Designing a minibinder against small ribosomal subunit protein bS20

The target is small ribosomal subunit protein bS20 from a Gammaproteobacteria bacterium.

Target sequence: MSSLSRPMANIQSAKKRSRQANSRNALKSSQRASIRTMIKSVEEAINQKDSSKAKDLFASAQKALDKLANKKVLPKNKVARQKSRLSNSIKKLG

Starting binder sequence: SEEEDKEEFFLLIMLVIMLRLITARRYIRKYRVSEEDRRRFEELRREAEEIRRAGEAGELELSDEMFDELENLSDEIASLIAKIEAEQ

The predicted pose of the binder on its target:
Amino acid sequence: MSSLSRPMANIQSAKKRSRQANSRNALKSSQRASIRTMIKSVEEAINQKDSSKAKDLFASAQKALDKLANKKVLPKNKVARQKSRLSNSIKKLG
Amino acid sequence: SEEEDKEEFFLLIMLVIMLRLITARRYIRKYRVSEEDRRRFEELRREAEEIRRAGEAGELELSDEMFDELENLSDEIASLIAKIEAEQ
Repeated sequence: MSSLSRPMANIQSAKKRSRQANSRNALKSSQRASIRTMIKSVEEAINQKDSSKAKDLFASAQKALDKLANKKVLPKNKVARQKSRLSNSIKKLG
Repeated sequence: SEEEDKEEFFLLIMLVIMLRLITARRYIRKYRVSEEDRRRFEELRREAEEIRRAGEAGELELSDEMFDELENLSDEIASLIAKIEAEQ
């Protein structure tokens, strides 16, 4: 019995439904574009073993999470968990 | 708007997941890691990449259930790192 299995079915199910509702793709903001740029930089770091870029992104990502927490649209504990995960990830990169 | 904030949160969670993948890859390259753990890493990396691409294409519904699954994925990567770390 695999204790490490991921519920891939849940991801595929969400994927199918989203294709039927794919009209919202046109809405973008400069904030989301900035985060997408950060993700791209992290992807490049995964491929090239350059962890210094990841550390440079830490302060920007924390700032973005703090802004989201202040908007009260998302539960504060969910945002706080992501801040903690981000901090731990940076520490482990060392 | 709420939808825009959910999209921003999704991207930030993806960033955390990608940072954890960097850490896991460094551990796998630094240490002698079992074939099982290497296979698990590739599983998690491919799943994360699929989610990222689907989200970028606007193909994901960003429900509470989807966010819970993303947190589970993030925690599974952290568990892999901890397993490798404990074996050293």

All structures and changes in binding described here are computed predictions, not measurements.

The first variant makes E8I in binder helix 1 and A54M in helix 2. E8 lies against target I35 and L68, while A54 only grazes target K15. The predicted binding outlook is positive, and both swaps are kept. I8 packs against target R32 and L68, and M54 against target I11 and K15. Both add nonpolar surface to the interface, so either could be responsible.

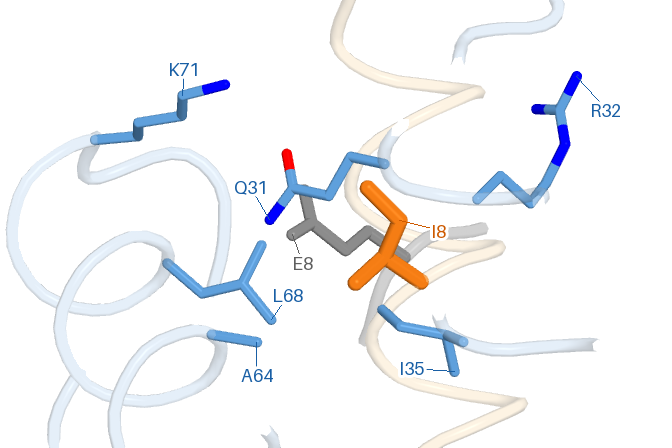
E8I among target Q31, R32, I35, A64, L68 and K71, with the old side chain gray, the new one orange and target residues blue. Throughout, dashed lines are the polar contacts of just the one model drawn; the description keeps to bonds found in a majority of the models.

Next come I22M in helix 1 and E85A in helix 3. I22 rests on target V42, I46 and L93, and E85 forms a salt bridge with target K92. Predicted affinity is essentially unaltered, and neither swap is kept. In a shifted pose, M22 meets target V42, A54 and F58, while A85 has no stable partner. The new packing may offset the lost bridge, or both changes may matter little.

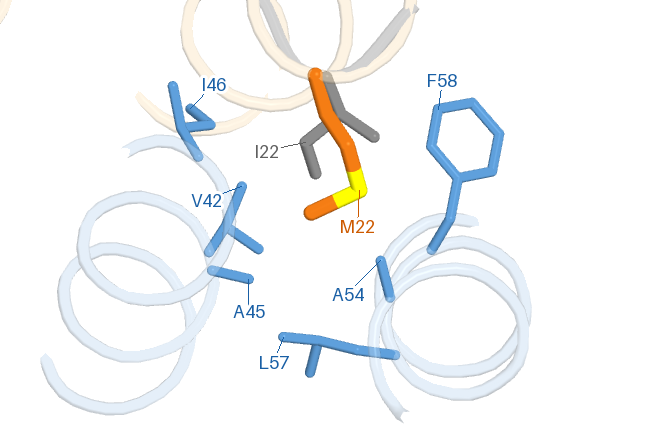
I22M near target V42, I46, A54 and F58, with the old binder overlaid on the new pose.

F9L and L11R both alter helix 1. F9 touches target L65, L68, L74, K78, V79 and Q82, and L11 touches target R32, I35, R36 and I39. With these swaps, the complex is predicted to form less readily. The pose moves, and L9 retains only target L68 and L74. R11 bridges to target E43 but sits close to the positive target R36. Thinner packing and charge repulsion are both plausible costs.

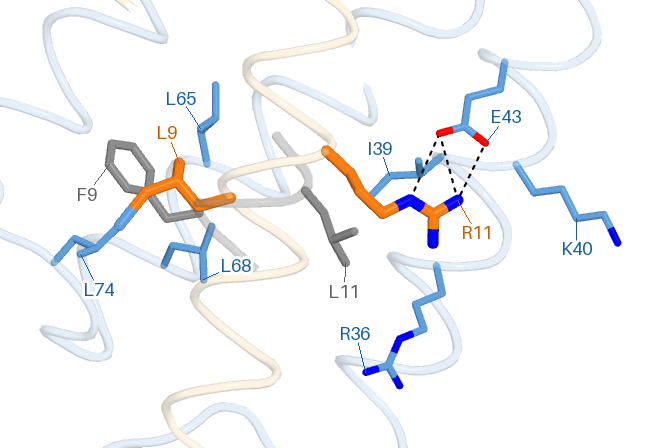
F9L and L11R with target R36, I39, E43, L65, L68 and L74.

Another helix 1 variant combines E4D and L11I. E4 brushes target K28 and R32, while L11 lies across target R32, I35, R36 and I39. Once these swaps are made, the binder is expected to grip far more loosely than the best design so far. D4 only skims target Q31. I11 packs on target I35 and M38, and binder L12 loses target I35. Isoleucine branches nearer the backbone and may fit poorly here, though E4D could also contribute.

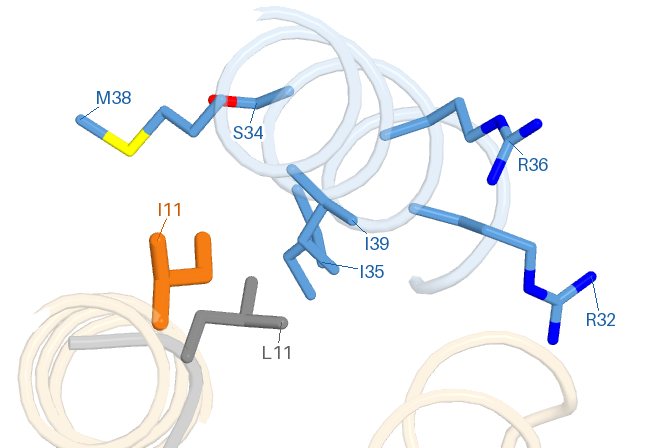
L11I beside target R32, I35, R36, M38 and I39.

R52S replaces a helix 2 arginine that packs against target E43 and forms a salt bridge with it. Swapped into the best design so far, it severely impairs predicted binding. No reliable pose emerges, so the new contacts are unknown. Serine may simply be too small to reach the target.

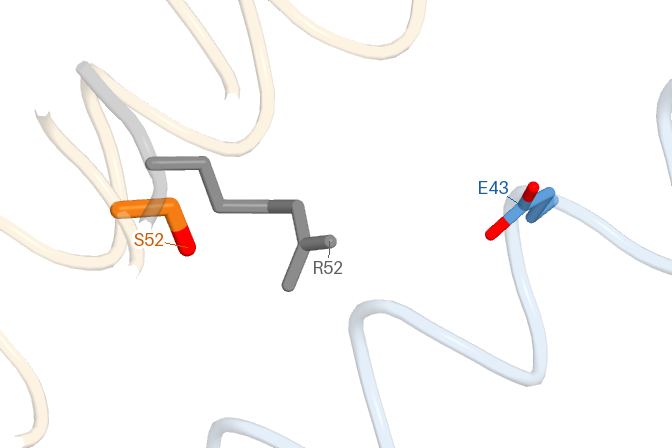
R52S and target E43.

I13L in helix 1 is paired with E69Y in helix 3. I13 touches target Q82, while E69 bridges to target R6 and rests on target N10. Predicted recognition is much poorer than in the best design so far. L13 keeps the same partner. Y69 packs on target R6, N10 and I11 but cannot form the bridge, and binder E71 loses its bridge to target R85. The lost charge pairs are a likely cause, although I13L is not tested separately.

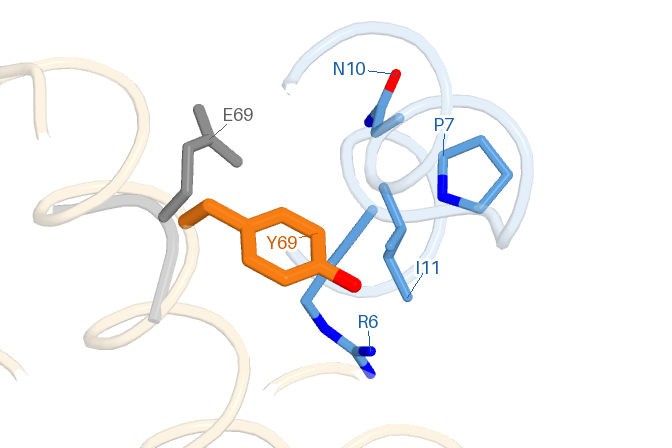
E69Y with target R6, P7, N10 and I11.

K6F changes a helix 1 lysine with no consistent target contact. The predicted binding outlook is neutral, and the swap is not kept. F6 gains packing on target V73 and L74, while binder E69 loses its bridge to target R6. An added hydrophobic contact at this edge seems to bring no net benefit.

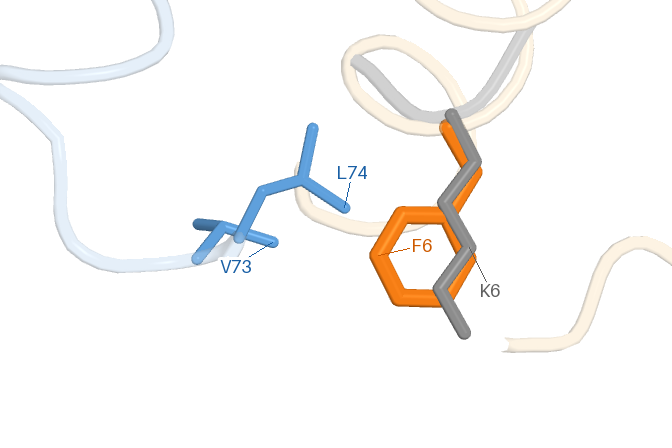
K6F next to target V73 and L74.

R52Y in helix 2 comes with N72R in helix 3. R52 pairs with target E43, and N72 makes glancing contact with target R6. Predicted affinity is greatly improved, and both swaps carry forward. Y52 packs on target I39, R72 finds no regular partner, and binder T23 gains a hydrogen bond to target S89. Read alongside R52S, this suggests that position 52 needs bulk more than charge, but the gain cannot be assigned to tyrosine alone.

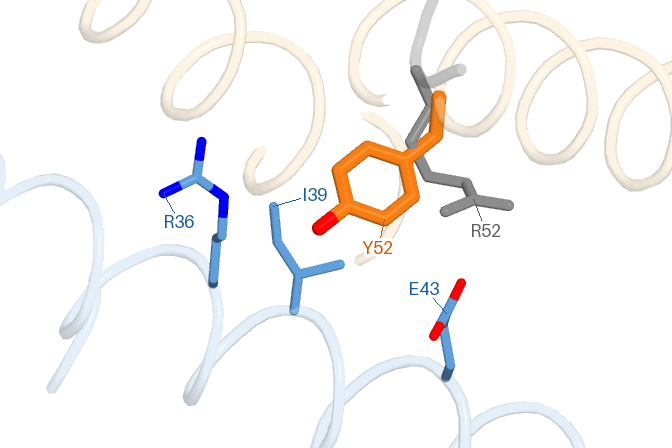
R52Y with target R36, I39 and E43.

E71Y replaces a helix 3 glutamate that bridges to target R81 and R85 and hydrogen-bonds to target Q82. If the binder takes this swap, the complex is expected to form far less readily. Y71 merely leans on target R85. A neutral ring cannot balance the arginines' charge, which probably explains the loss.

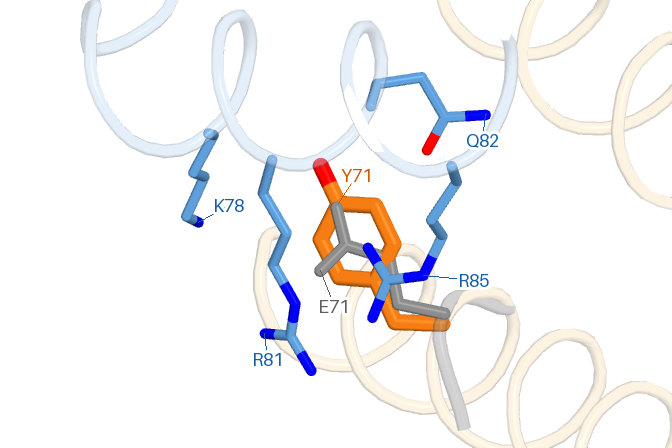
E71Y near target K78, R81, Q82 and R85, with the old binder superimposed on the new pose.

E4D is next combined with S74E in helix 3. E4 grazes target N25, K28 and R32, and S74 grazes target R85. The modelled grip is much looser than that of the best design so far. D4 has no lasting contact, while E74 bridges to target R85 and hydrogen-bonds to target Q82. Binder I8, L15 and L19 lose some hydrophobic contacts, which may outweigh those gains. Both variants containing E4D fare badly, but neither isolates it.

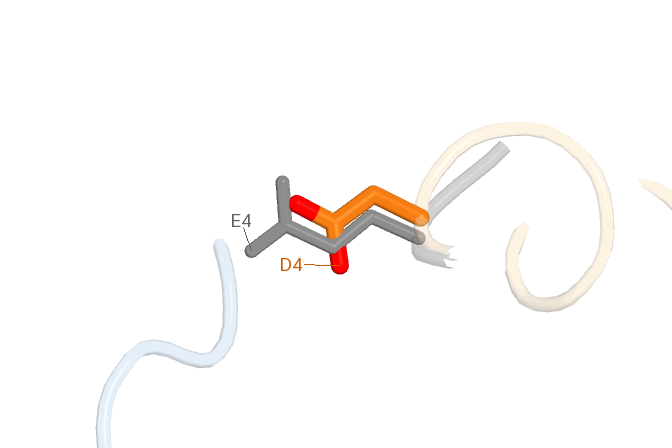
E4D, with the old binder overlaid on the new pose and no target residue near enough to draw.

A82D changes a helix 3 alanine that makes no regular contact with the target. Added to the best design so far, it boosts predicted binding and is kept. D82 forms a salt bridge with target K92, and in the shifted pose binder D5 bridges to target K71. An acid within reach of a target lysine is the likely source of the gain.

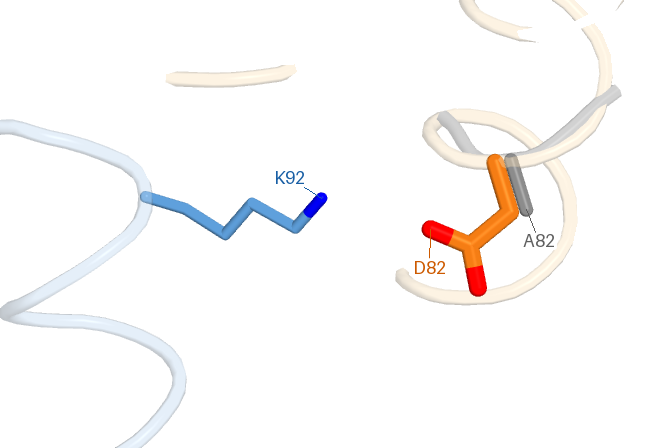
A82D and target K92, with the old binder placed on the new pose.

F9L is now paired with E43Q in binder helix 2. F9 spans target L65, L68, L74, K78, V79 and Q82, while binder E43 just brushes target S5. Recognition is predicted to be far poorer than in the best design so far. L9 loses target L65, V79 and Q82, and Q43 has no stable contact. As in the earlier F9L variant, leucine seems too small for the site, though a second swap again clouds the comparison.

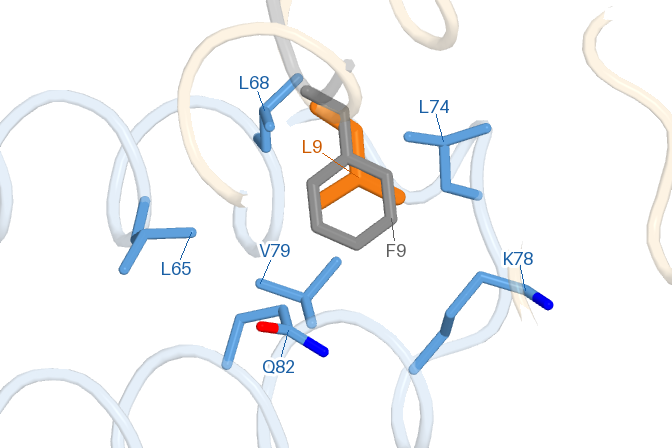
F9L among target L65, L68, L74, K78, V79 and Q82.

E4P and I8F sit a turn apart in helix 1. E4 skims target S29, Q31 and R32, and I8 packs against target Q31 and L68. The predicted binding outlook is strongly negative. P4 only grazes target R32 and F8 keeps isoleucine's partners, but the pose shifts and binder D5 loses its bridge to target K71. Proline may distort the start of the helix, or the larger ring may displace it.

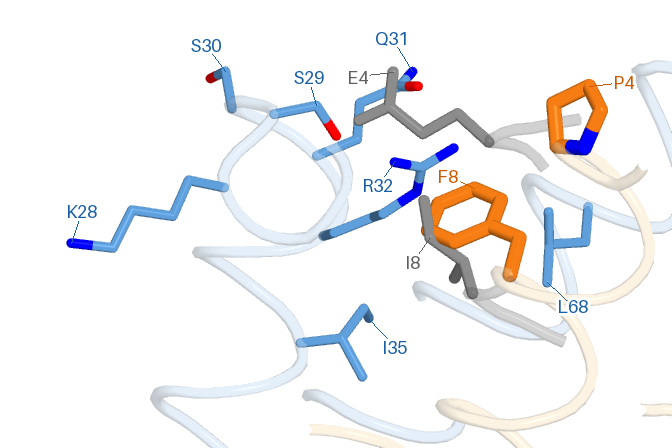
I8F and E4P with target S29, Q31, R32, I35 and L68.

I8E and D82A restore two starting residues. I8 rests on target Q31 and L68, and D82 bridges to target K92. Predicted affinity is compromised. E8 touches target I35 instead, and A82 has no steady partner. Since A82D helps on its own, undoing it could explain the loss without any effect from position 8.

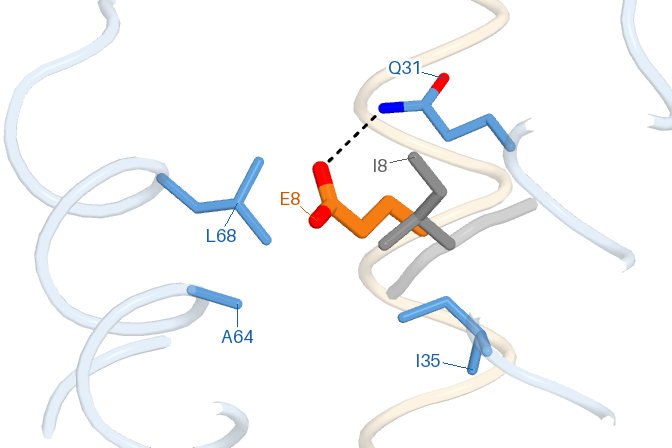
I8E with target Q31, I35, A64 and L68.

I8S is combined with E47Q in helix 2. I8 contacts target Q31 and L68, while E47 packs on target P7 and M8 and hydrogen-bonds to the M8 backbone. With both swaps, the complex is predicted to form much less readily. S8 barely reaches its target neighbors, and Q47 keeps only the packing on target M8. Lost nonpolar bulk and the lost hydrogen bond may each contribute.

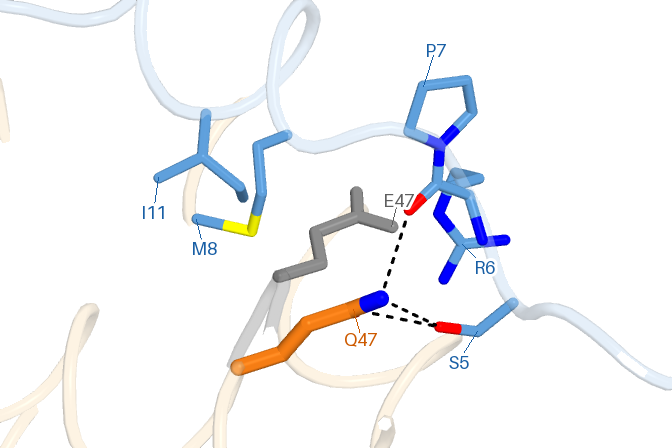
E47Q beside target S5, R6, P7, M8 and I11.

E2Y changes a glutamate at the start of helix 1 that lies against target V73. Once it is made, the binder is expected to hold on far more loosely than the best design so far. Y2 moves to target L74, binder K6 loses target V73, and binder F9 loses target L65. The ring may unsettle nearby packing, but the contacts do not clearly explain so large a drop.

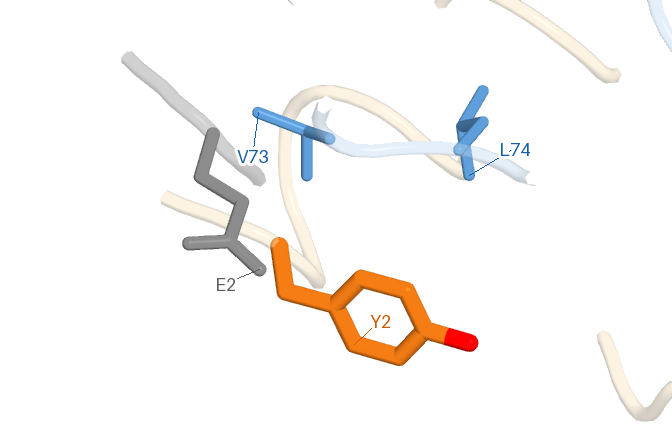
E2Y next to target V73 and L74.

E4R and E56R reverse charges in helices 1 and 2. E4 lightly touches target S29, Q31 and R32, and E56 forms a salt bridge with target R36. Introduced into the best design so far, the pair impairs predicted binding. R4 only brushes target K28, and R56 only brushes target L27. The bridge is gone, and extra positive charge probably suits this basic surface poorly.

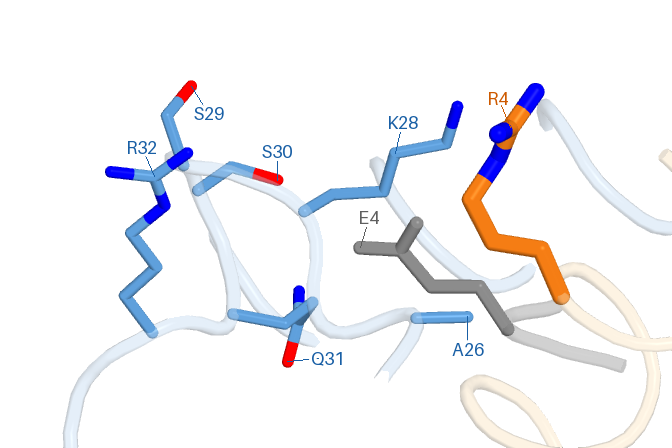
E4R near target K28, S29, Q31 and R32.

L12N in helix 1 comes with E61K in the loop after helix 2. L12 nestles against target I35, A61, A64 and L65, while E61 makes a backbone-to-backbone hydrogen bond with target A14. Predicted recognition is poorer than in the best design so far. In a shifted pose, N12 hydrogen-bonds to target Q82 but keeps only L65 of its old partners, and K61 rests on target S18. The new polar contacts seem not to repay the lost packing and backbone bond.

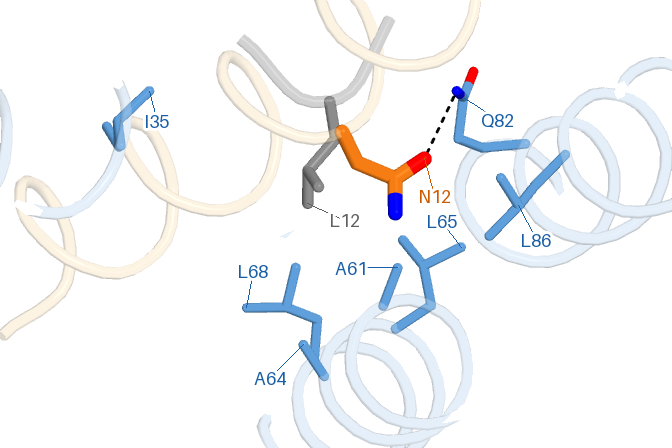
L12N among target I35, A61, A64, L65 and Q82.

M54E replaces the helix 2 methionine that packs against target K15. The predicted binding outlook is strongly negative. E54 makes no stable contact, even with that lysine, and the pose shifts so that binder D5 loses its bridge to target K71. This position appears to need nonpolar packing rather than an opposite charge.

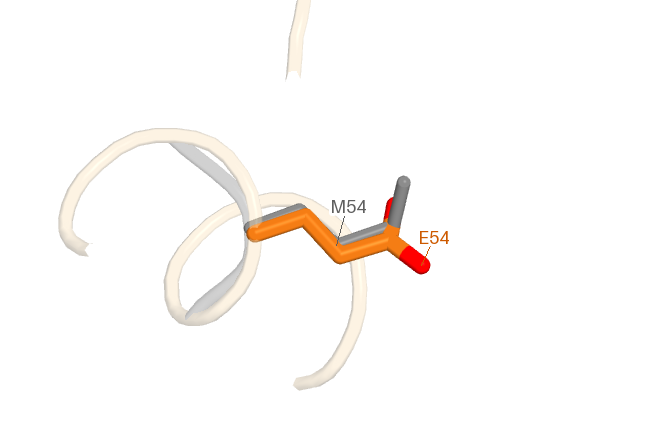
M54E, with the old binder superimposed on the new pose and no target residue close enough to show.

The best design overall carries E8I, R52Y, A54M, N72R and A82D. It is predicted to bind far better than the start, with a confidently modelled interface.

Final binder sequence: SEEEDKEIFFLLIMLVIMLRLITARRYIRKYRVSEEDRRRFEELRREAEEIYRMGEAGELELSDEMFDELERLSDEIASLIDKIEAEQ

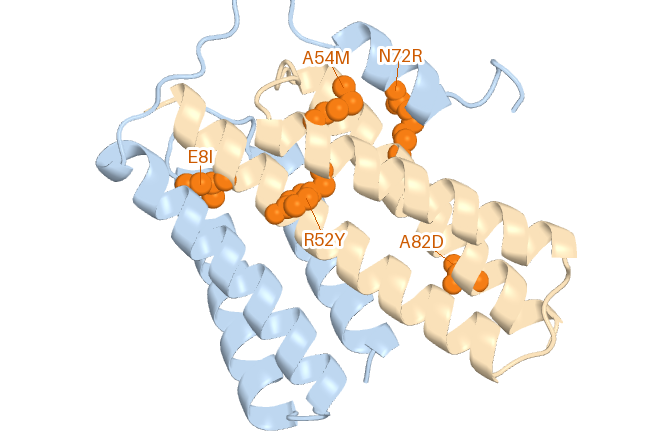
The final complex, with the target pale blue, the binder pale orange and side chains that differ from the start as orange spheres.

Against this target, the predictions favor a hydrophobic helix 1 face supported by well-placed acids. Binder I8, F9, L11 and L12 cover the region around target I35, L65, L68 and L74, with an aromatic ring apparently preferred at position 9. Binder L15, M18, L19 and I22 extend that packing toward target V42, I46, F58 and L93. In helix 2, methionine is favored at 54 and a large side chain at 52, although Y52 has no steady target contact in the final model.

The best-supported acids are binder E71, facing target R81 and R85, and binder D82, facing target K92. Evidence from paired swaps also favors keeping binder E47, E56 and E69. The predictions argue against shrinking the hydrophobic residues or making them polar, placing positive charge near target R32 and R36, and replacing binder E2 or E71 with tyrosine. Binder E4 is best left alone too, since every variant that changes it fares worse, though always alongside another swap.